# Side-chain swaps in an antibody Fv against a DUF3243 protein

The starting design was an antibody Fv modelled against a largely helical surface of a DUF3243 domain-containing protein from Bacillota.

Target: MPEFSEVFRQQLTVLADKVRTMENLGMSNEGIAGVVTEVGDWLAREAEPRSAEQRLLKEMWQHASNQEQAQIATALIKLADRTVGRGVAK

Starting design: VH: QVQLQQPGAELVMPGASVKLSCKASGYTFTSYGMHWVKQRPGEGLEWIGEINPGIGYTNDNQKFKGKATLTVDKSSSTAYMQLSSLTSEDSAVYYCARGKPYNGGIYGMDYWGQGTSVTVSS VL: DIQMTQSPSSLSASLGGKVTITCKASQDINKFLAWYQHKPGKGPRLLIHYTSKLGPGIPSRFSGSGSGRDYSFSISNLEPVDIATYYCLQLNDSSTFGAGTKLELK

The predicted pose of the binder on its target:
């Protein structure tokens, strides 16, 4: 795994928790659209990116089609799950 | 309150160019994509392309490459489409339509202008 | 380049009835499909987006479903205001409209 900034690792953890919370509340009917909306809120709504990784992802998002945004969001959730699963919690 | 204002009609000469305007109000112009759609008389809707007003990036239908050029003026919240080398095939109603917000949400064109009728006279 | 095949091209139906329109994409569009109502002299109106989500202010008698390449749209309890032409739109990467379905009353 590449080394990420501490801020970005925390951002991935928050994102994974939000998606899991949506699933636990029975919001899975939203499917990929719900995940894309959460990622988009994080990337496009933030006034200033808080990490270099977030800034890069924001630029990719702004140039992406709907399908590409769904793919970015899916890949980010997989990465976030691996990051949380690698024992970031104490 | 979201409104997209378009001129009602344009009469133009073959071979000329025309620049169609779409003035947006009631929302943050740079937070949503802007689409352009063509409809010839008696025909269906045809997608021309979209522009991201914040960064100027466009996604264009290949069919309209060299025919349509999409631009924006952020200071006036106005989108433009220039049609070049006009022929009778370009006689149509042209709509502008607001696309999805860049932070996600509605995956479609939720607000539409009333359309500009372009007539290319011979 | 994604093609959309919309069926039927026209429909005749009775008030209070139900109609169903279909669109088939030439490739998987990942549920990025919307449905529009278009009346002469007005701009099109968004009814359904992302296959099945109602647009703002759209009554629940409009519905949509589908996945992959195959999508459908229905209007229940038809009203006179539903006389219009209906279009599907795929917006997976680029965008493509279906050819349209003209709805008329019997």
């Amino acid at each position: 795994m590449p080394e990420f900034s501490e801020v970005f690792r925390q951002q991935l953890t928050v994102l994974a928790d939000k998606v899991r919370t949506m699933e636990n509340l029975g919001m899975s009917n939203e499917g990929i659209a719900g995940v894309v909306t959460e990622v988009g809120d994080w990337l496009a709504r933030e006034a200033e990116p808080r990490s270099a990784e977030q800034r890069l992802l924001k630029e990719m998002w702004q140039h992406a089609s709907n399908q590409e945004q769904a793919q970015i969001a899916t890949a980010l959730i997989k990465l976030a799950d691996r990051t949380v699963g690698r024992g970031v919690a104490k | 309150q979201v409104q997209l204002q378009q001129p009602g009609a344009e009469l133009v000469m073959p071979g000329a160019s025309v620049k169609l305007s779409c003035k947006a109000s009631g929302y943050t112009f740079t937070s949503y994509g802007m689409h352009w759609v063509k409809q010839r008389p008696g025909e269906g809707l045809e997608w021309i392309g979209e522009i991201n007003p914040g960064i100027g990036y466009t996604n264009d239908n290949q069919k309209f490459k060299g025919k349509a050029t999409l631009t924006v003026d952020k200071s006036s919240s106005t989108a433009y489409m220039q049609l070049s080398s006009l022929t009778s095939e370009d006689s149509a109603v042209y709509y502008c339509a607001r696309g999805k917000p860049y932070n996600g949400g509605i995956y479609g064109m939720d607000y539409w202008g009333q359309g500009t009728s372009v007539t290319v006279s011979s | 380049d994604i093609q959309m095949t919309q069926s039927p091209s026209s429909l005749s139906a009775s008030l209070g009835g139900k109609v169903t329109i279909t669109c088939k994409a030439s490739q998987d569009i990942n549920k990025f499909l919307a449905w529009y109502q278009h009346k002469p002299g007005k701009g099109p109106r968004l009814l359904i987006h992302y296959t099945s989500k109602l647009g703002p202010g759209i009554p629940s008698r409009f519905s949509g479903s589908g996945s992959g390449r195959d999508y459908s749209f229905s209007i229940s309890n038809l009203e006179p205001v539903d006389i219009a032409t209906y279009y599907c739109l795929q917006l997976n990467d680029s965008s493509t409209f279906g050819a349209g379905t003209k709805l008329e009353l019997k």

Residues are numbered sequentially along each chain, not by an antibody scheme. Heavy CDR-H3 reached target Gly40, Asp41, Trp61, Asn66 and Gln69, while CDR-H2 lay against Gln62 and His63. The light chain met target Glu30, Ala33 and the stretch from Ser65 to Gln67. All structures and binding outcomes here were predicted, and none was measured.

Mutant 1. Heavy tyrosine 107 to phenylalanine was paired with light phenylalanine 32 to leucine. Both original rings rested on target Asn66. The predicted effect was negative, and the starting design remained the baseline. No reliable pose emerged, but losing a hydroxyl or a ring may have loosened the fit around Asn66.

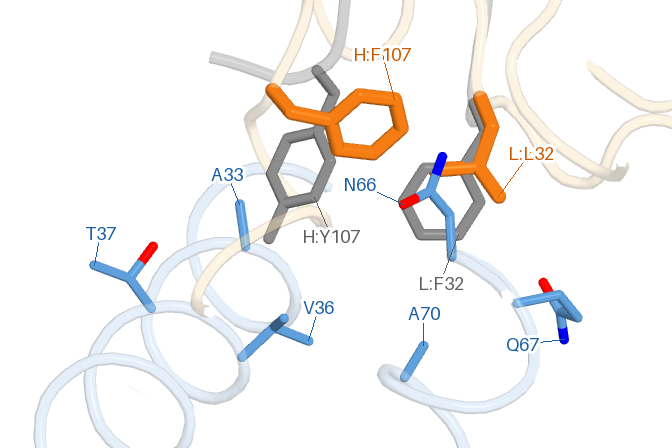
Light phenylalanine 32 to leucine and heavy tyrosine 107 to phenylalanine, with old side chains gray, new ones orange, and target residues including Thr37, Asn66 and Gln67 blue. Here and below, any dashes link polar atoms that lie close in one sampled model; the text follows the consensus of the predictions, so the two can differ.

Mutant 2. The swaps were heavy glycine 104 to leucine and light asparagine 92 to tyrosine. The glycine grazed target Thr37, while the asparagine lay against Gln67 and made backbone hydrogen bonds with Asn66 and Gln67. The pair was expected to reduce affinity sharply. The complex was uncertain, though either larger side chain could have crowded the interface.

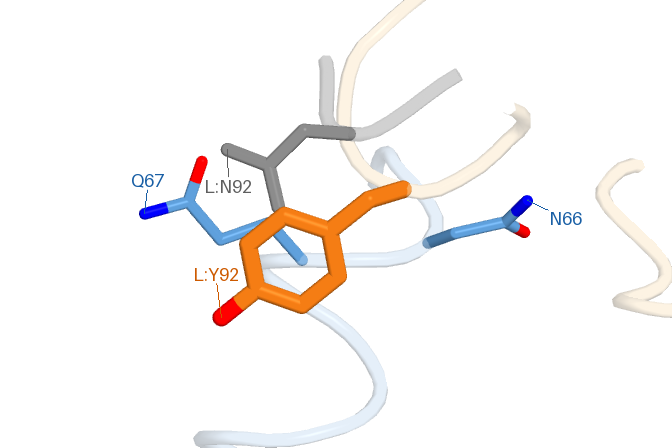
Light asparagine 92 to tyrosine beside target Asn66 and Gln67.

Mutant 3. Heavy tyrosine 102 to tryptophan was combined with light phenylalanine 32 to asparagine and light tyrosine 50 to arginine. The old residues had, respectively, a backbone hydrogen bond to target Trp61 and packing against Asn66 and Ala33. The predicted effect was strongly negative. Removing two light-chain rings plausibly cost packing, but there was no dependable pose to show it.

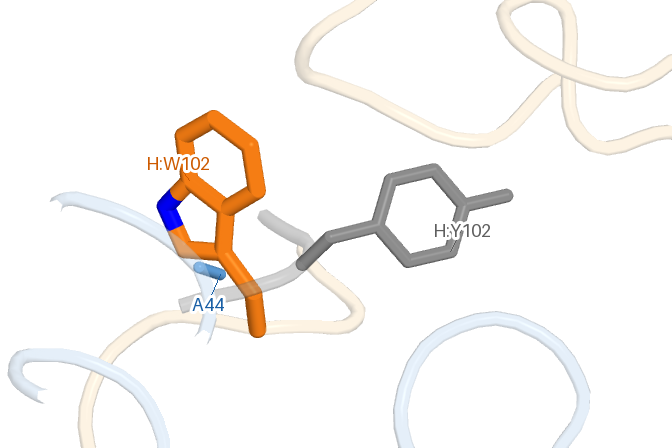
Heavy tyrosine 102 to tryptophan near target Ala44, overlaid on the earlier pose.

Mutant 4. Light tyrosine 50 to arginine came with light asparagine 92 to aspartate. The tyrosine touched target Ala33, and the asparagine held Asn66 and Gln67. A large reduction in affinity was expected, and the Fv could not be placed with confidence. New charges may have been poorly accommodated where neutral side chains had packed.

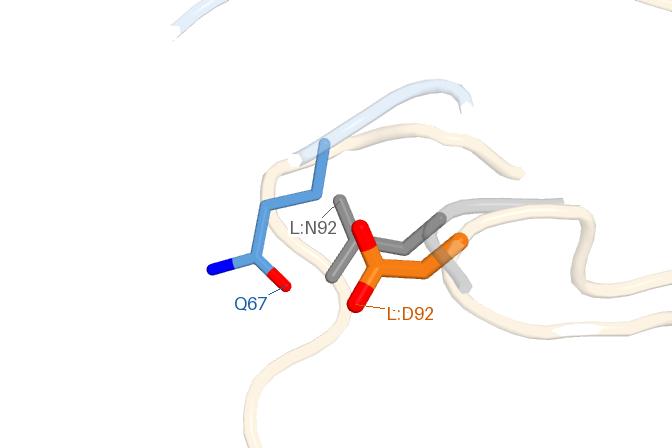
Light asparagine 92 to aspartate beside target Gln67.

Mutant 5. Heavy tyrosine 57 to tryptophan and light phenylalanine 32 to leucine replaced rings lying on target His63 and Asn66, respectively. The predicted effect was strongly negative, with no trustworthy pose. Every mutant lacking light Phe32 had lost ground, suggesting that its flat ring mattered, although it was never swapped alone.

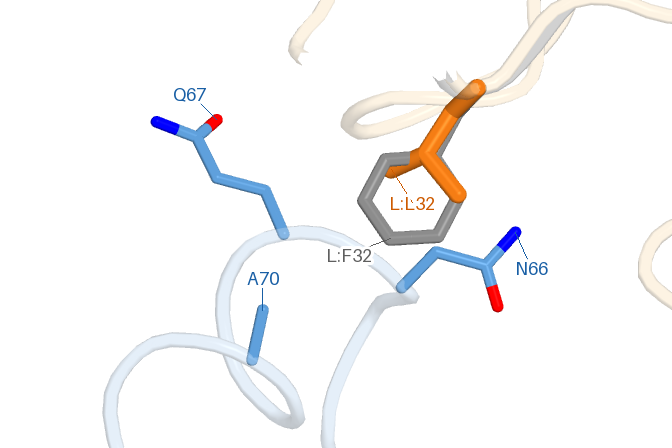
Light phenylalanine 32 to leucine near target Asn66, Gln67 and Ala70, overlaid on the earlier pose.

Mutant 6. The swaps were heavy tyrosine 102 to glutamate and light lysine 53 to arginine. The tyrosine's backbone bonded to target Trp61, and the lysine formed a salt bridge with Glu30. Together they were expected to enhance affinity, and both entered the baseline. Heavy Glu102 kept the backbone bond and packed against target Ala44, while light Arg53 traded the salt bridge for contact with Ala33. Light Lys31 and Tyr50 gained hydrogen bonds to target Asn29. Light Asp93 lost its bond to target Ser65 but also its proximity to the like-charged Glu68. The added bonds and eased repulsion may explain the gain.

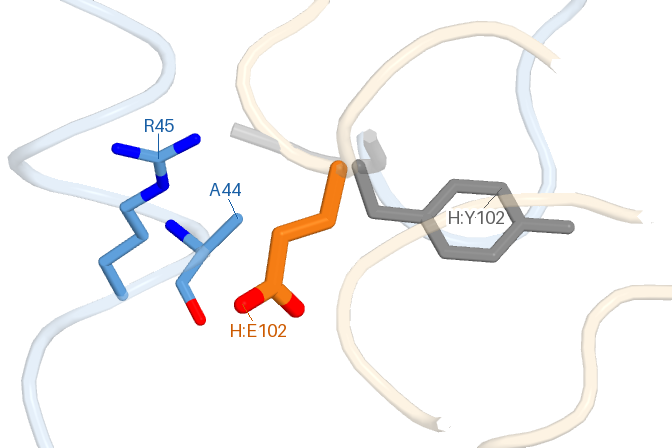
Heavy tyrosine 102 to glutamate near target Ala44 and Arg45.

Mutant 7. Heavy lysine 100 to leucine accompanied heavy asparagine 103 to threonine. The lysine hydrogen-bonded to target Asn66 and Gln69, and the asparagine touched Gly40 and bonded to Asp41. The predicted effect was negative and large. The binding geometry was unresolved, but leucine cannot supply lysine's side-chain hydrogen bonds, a likely cost.

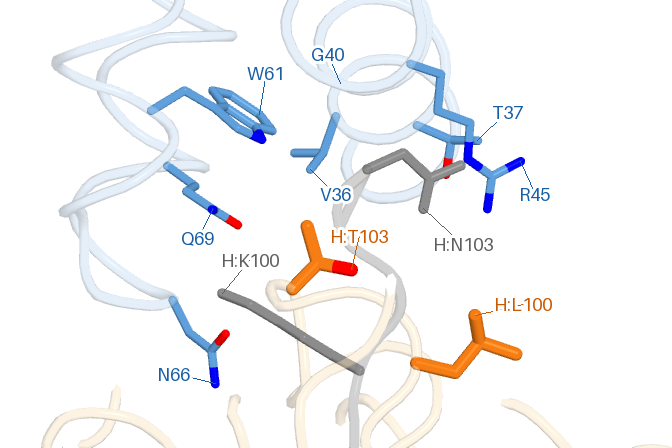
Heavy lysine 100 to leucine and asparagine 103 to threonine near target Gly40, Asn66 and Gln69, overlaid on the earlier pose.

Mutant 8. Heavy isoleucine 55 to threonine and light aspartate 93 to glycine altered residues resting on target His63 and Ser65, respectively. They were expected to reduce affinity greatly. No convincing pose was found, but the smaller side chains may have given up useful packing.

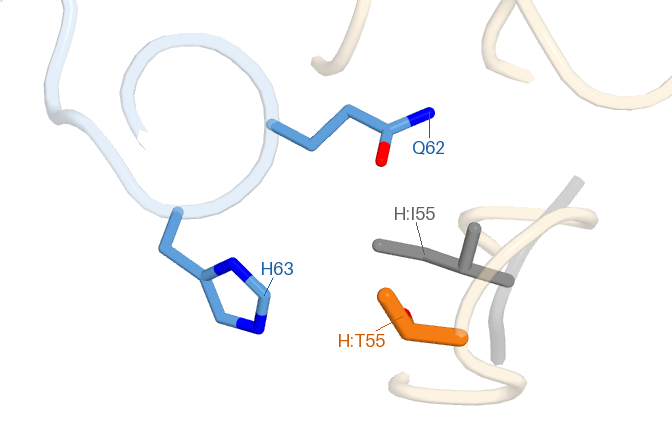
Heavy isoleucine 55 to threonine beside target Gln62 and His63.

Mutant 9. This mutant carried heavy asparagine 103 to leucine, heavy glycine 104 to threonine and light asparagine 30 to lysine. Heavy Asn103 contacted target Gly40 and Asp41, the glycine brushed Val36 and Gln69, and light Asn30 lay on Gln67. A strongly negative effect was predicted, and the pose was uncertain. A nonpolar leucine beside the charged Asp41 was one possible cause.

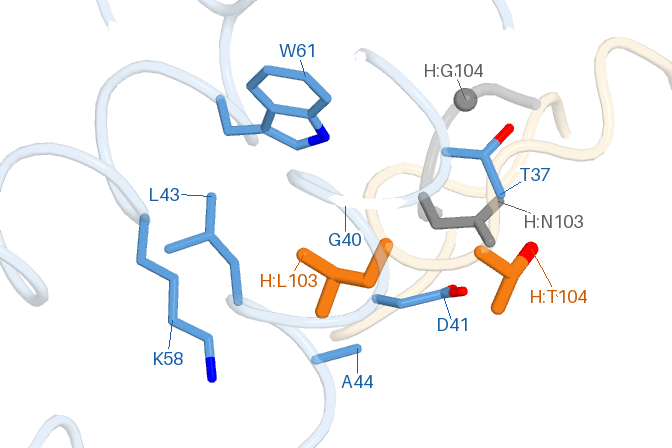
Heavy asparagine 103 to leucine and glycine 104 to threonine near target Thr37, Gly40, Asp41 and Trp61.

Mutant 10. Heavy glycine 105 to arginine was paired with light lysine 31 to valine. The glycine only just reached target Thr37, and the lysine hydrogen-bonded to Asn29. The swaps were expected to reduce affinity. Heavy Arg105 formed a salt bridge with target Asp41, but the Fv shifted. Light Val31 merely packed against target Asn29, and light Tyr50 and Ser52 lost their bonds to it, which probably outweighed the new charge pair.

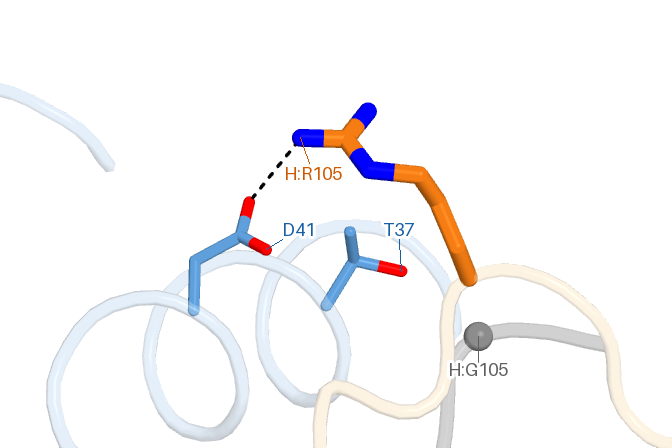
Heavy glycine 105 to arginine near target Thr37 and Asp41.

Mutant 11. Heavy asparagine 103 to serine was paired with light lysine 31 to asparagine. The old heavy residue touched target Gly40 and bonded to Asp41, and the lysine bonded to Asn29. The predicted effect was positive, making this the baseline. Heavy Ser103 stayed against target Gly40 and took over the backbone bond to Trp61 from heavy Glu102, which gained a salt bridge with target Lys58. Light Asn31 both bonded to and packed against target Asn29. Shorter polar side chains may have allowed a closer fit.

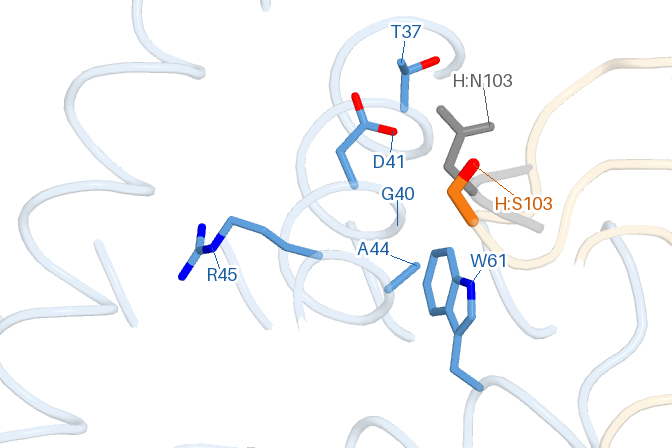
Heavy asparagine 103 to serine near target Gly40, Asp41 and Trp61.

Mutant 12. The swaps were heavy glycine 104 to serine and light arginine 53 to lysine. The glycine skimmed target Trp61 and Gln69, and the arginine Glu30 and Ala33. The pair was expected to reduce affinity substantially. Both replacements also made only faint contact, so the cost was probably indirect: heavy Lys100 lost its bond to target Asn66, and heavy Glu102 its salt bridge.

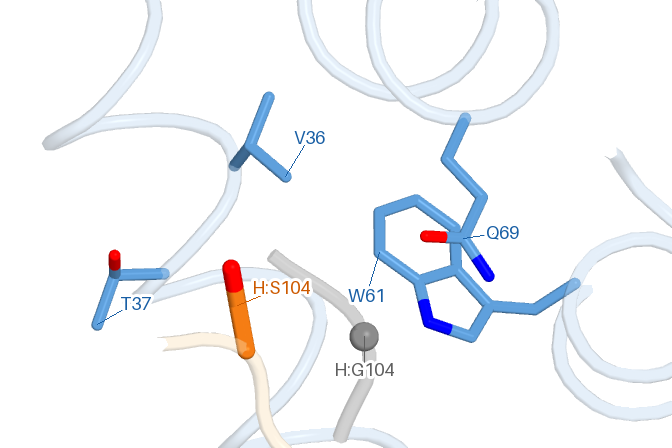
Heavy glycine 104 to serine near target Val36, Thr37, Trp61 and Gln69.

Mutant 13. Heavy glycine 104 to serine was combined with light leucine 91 to glutamate. The glycine grazed target Trp61 and Gln69, and the leucine's backbone bonded to Asn66. The predicted effect was about neutral, and the baseline stood. Light Glu91 kept the backbone bond, while heavy Ser104 brushed target Thr37 and Asp41. Heavy Glu102 lost its contacts with target Ala44 and Lys58 but bonded to Gln62, so gains and losses may have cancelled.

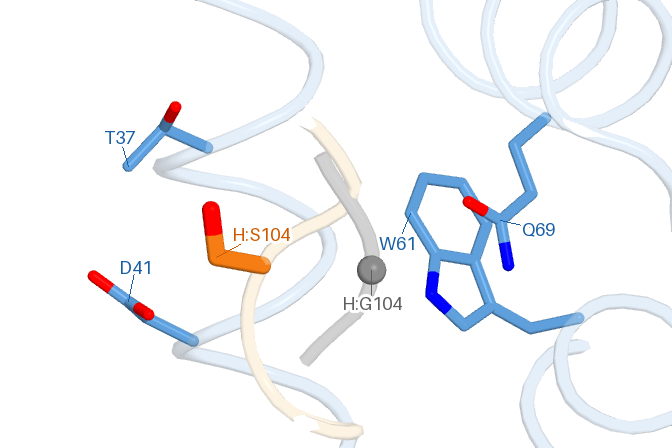
Heavy glycine 104 to serine near target Thr37, Asp41, Trp61 and Gln69.

Mutant 14. Heavy tyrosine 57 to serine came with light asparagine 31 to leucine. The tyrosine rested on target His63, and the asparagine bonded to Asn29. The predicted effect was strongly negative. In a shifted pose, heavy Ser57 found no consistent contact, and light Leu31 touched target Asn29 without a hydrogen bond. Two separate anchors had probably been weakened.

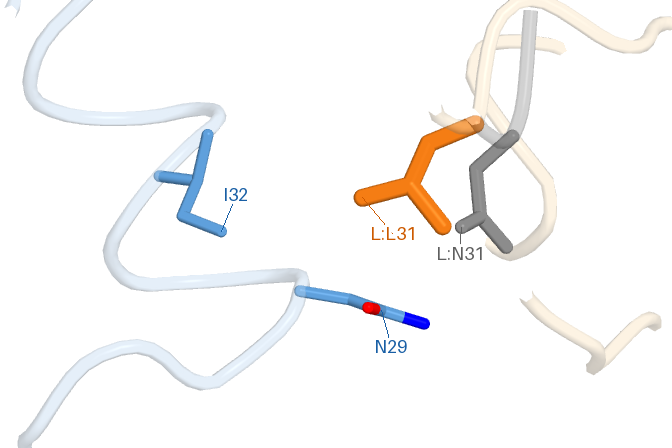
Light asparagine 31 to leucine beside target Asn29 and Ile32.

Mutant 15. Heavy serine 103 to aspartate accompanied light arginine 53 to asparagine. The serine contacted target Gly40 and Trp61, while the arginine lightly touched Glu30 and Ala33. Reduced affinity was expected. Light Asn53 bonded to the backbone of target Asn29, but the Fv moved, heavy Asp103 made only glancing contacts, and packing on target His63 was lost. Repulsion between the new aspartate and target Asp41 may have contributed.

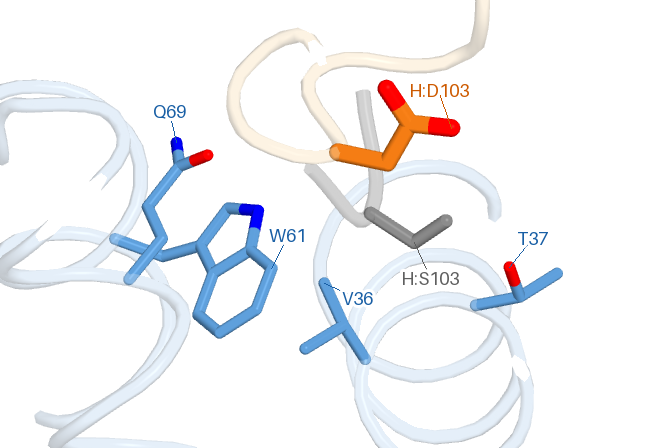
Heavy serine 103 to aspartate near target Val36, Thr37, Trp61 and Gln69, with the earlier binder overlaid on the mutant's pose.

Mutant 16. Heavy glycine 104 to serine and glycine 105 to proline were combined with light leucine 91 to glutamate. Between them, the glycines brushed target Val36, Trp61, Asn66 and Gln69, and the leucine's backbone bonded to Asn66. The predicted effect was positive, and all three swaps were kept. Heavy Pro105 packed against target Val36, Asn66 and Gln69 and made a backbone bond to Asn66. Heavy Ser104 bonded to target Thr37, and light Glu91 retained the backbone bond. Only the proline distinguished this design from mutant 13, so it accounted for the gain in this background, probably by filling space and stiffening the loop.

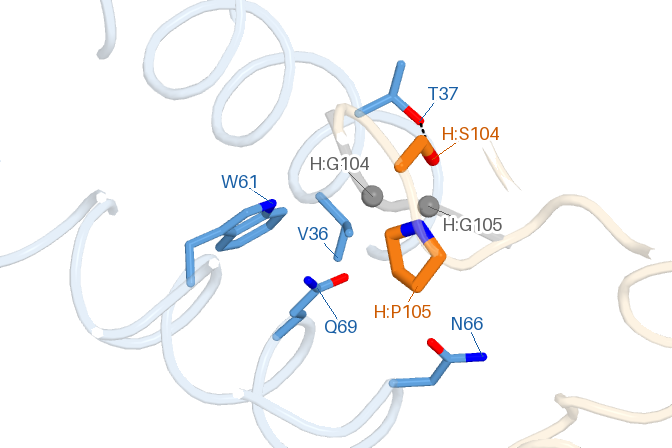
Heavy glycine 104 to serine and glycine 105 to proline near target Val36, Thr37, Asn66 and Gln69.

The best design was mutant 16, which also carried the swaps from mutants 6 and 11. Together, these changes were expected to enhance affinity greatly over the start, and the interface was predicted with confidence.

Final design: VH: QVQLQQPGAELVMPGASVKLSCKASGYTFTSYGMHWVKQRPGEGLEWIGEINPGIGYTNDNQKFKGKATLTVDKSSSTAYMQLSSLTSEDSAVYYCARGKPESSPIYGMDYWGQGTSVTVSS VL: DIQMTQSPSSLSASLGGKVTITCKASQDINNFLAWYQHKPGKGPRLLIHYTSRLGPGIPSRFSGSGSGRDYSFSISNLEPVDIATYYCLQENDSSTFGAGTKLELK

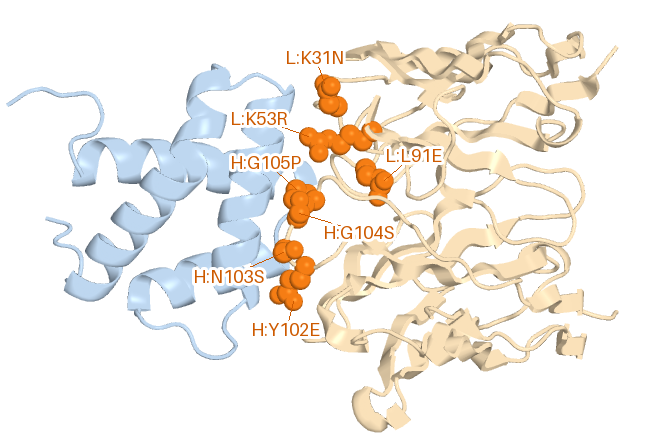
The final complex, with the target pale blue, the binder pale orange and side chains that differ from the start as orange spheres.

Overall, the predictions favored a binder that surrounded target Asn66 with a hydrogen-bonding lysine at heavy 100, proline at heavy 105, an aromatic ring at light 32 and backbone bonds from light 91 and 92. Along target Thr37 to Ala44, they favored glutamate at heavy 102 and small, neutral polar residues at heavy 103 and 104, although serine at 104 featured in a gain only alongside the proline. Target Asn29 and Ala33 were best served by a hydrogen-bonding side chain at light 31 and tyrosine at light 50, and target Gln62 and His63 by packing from heavy Ile55 and Tyr57.

The predictions disfavored removing these aromatic rings, replacing hydrogen-bonding side chains with nonpolar ones, placing an acid at heavy 103 and putting bulky residues at heavy 104. Because swaps were made in groups, most of these preferences remained inferences, with the proline the most directly supported.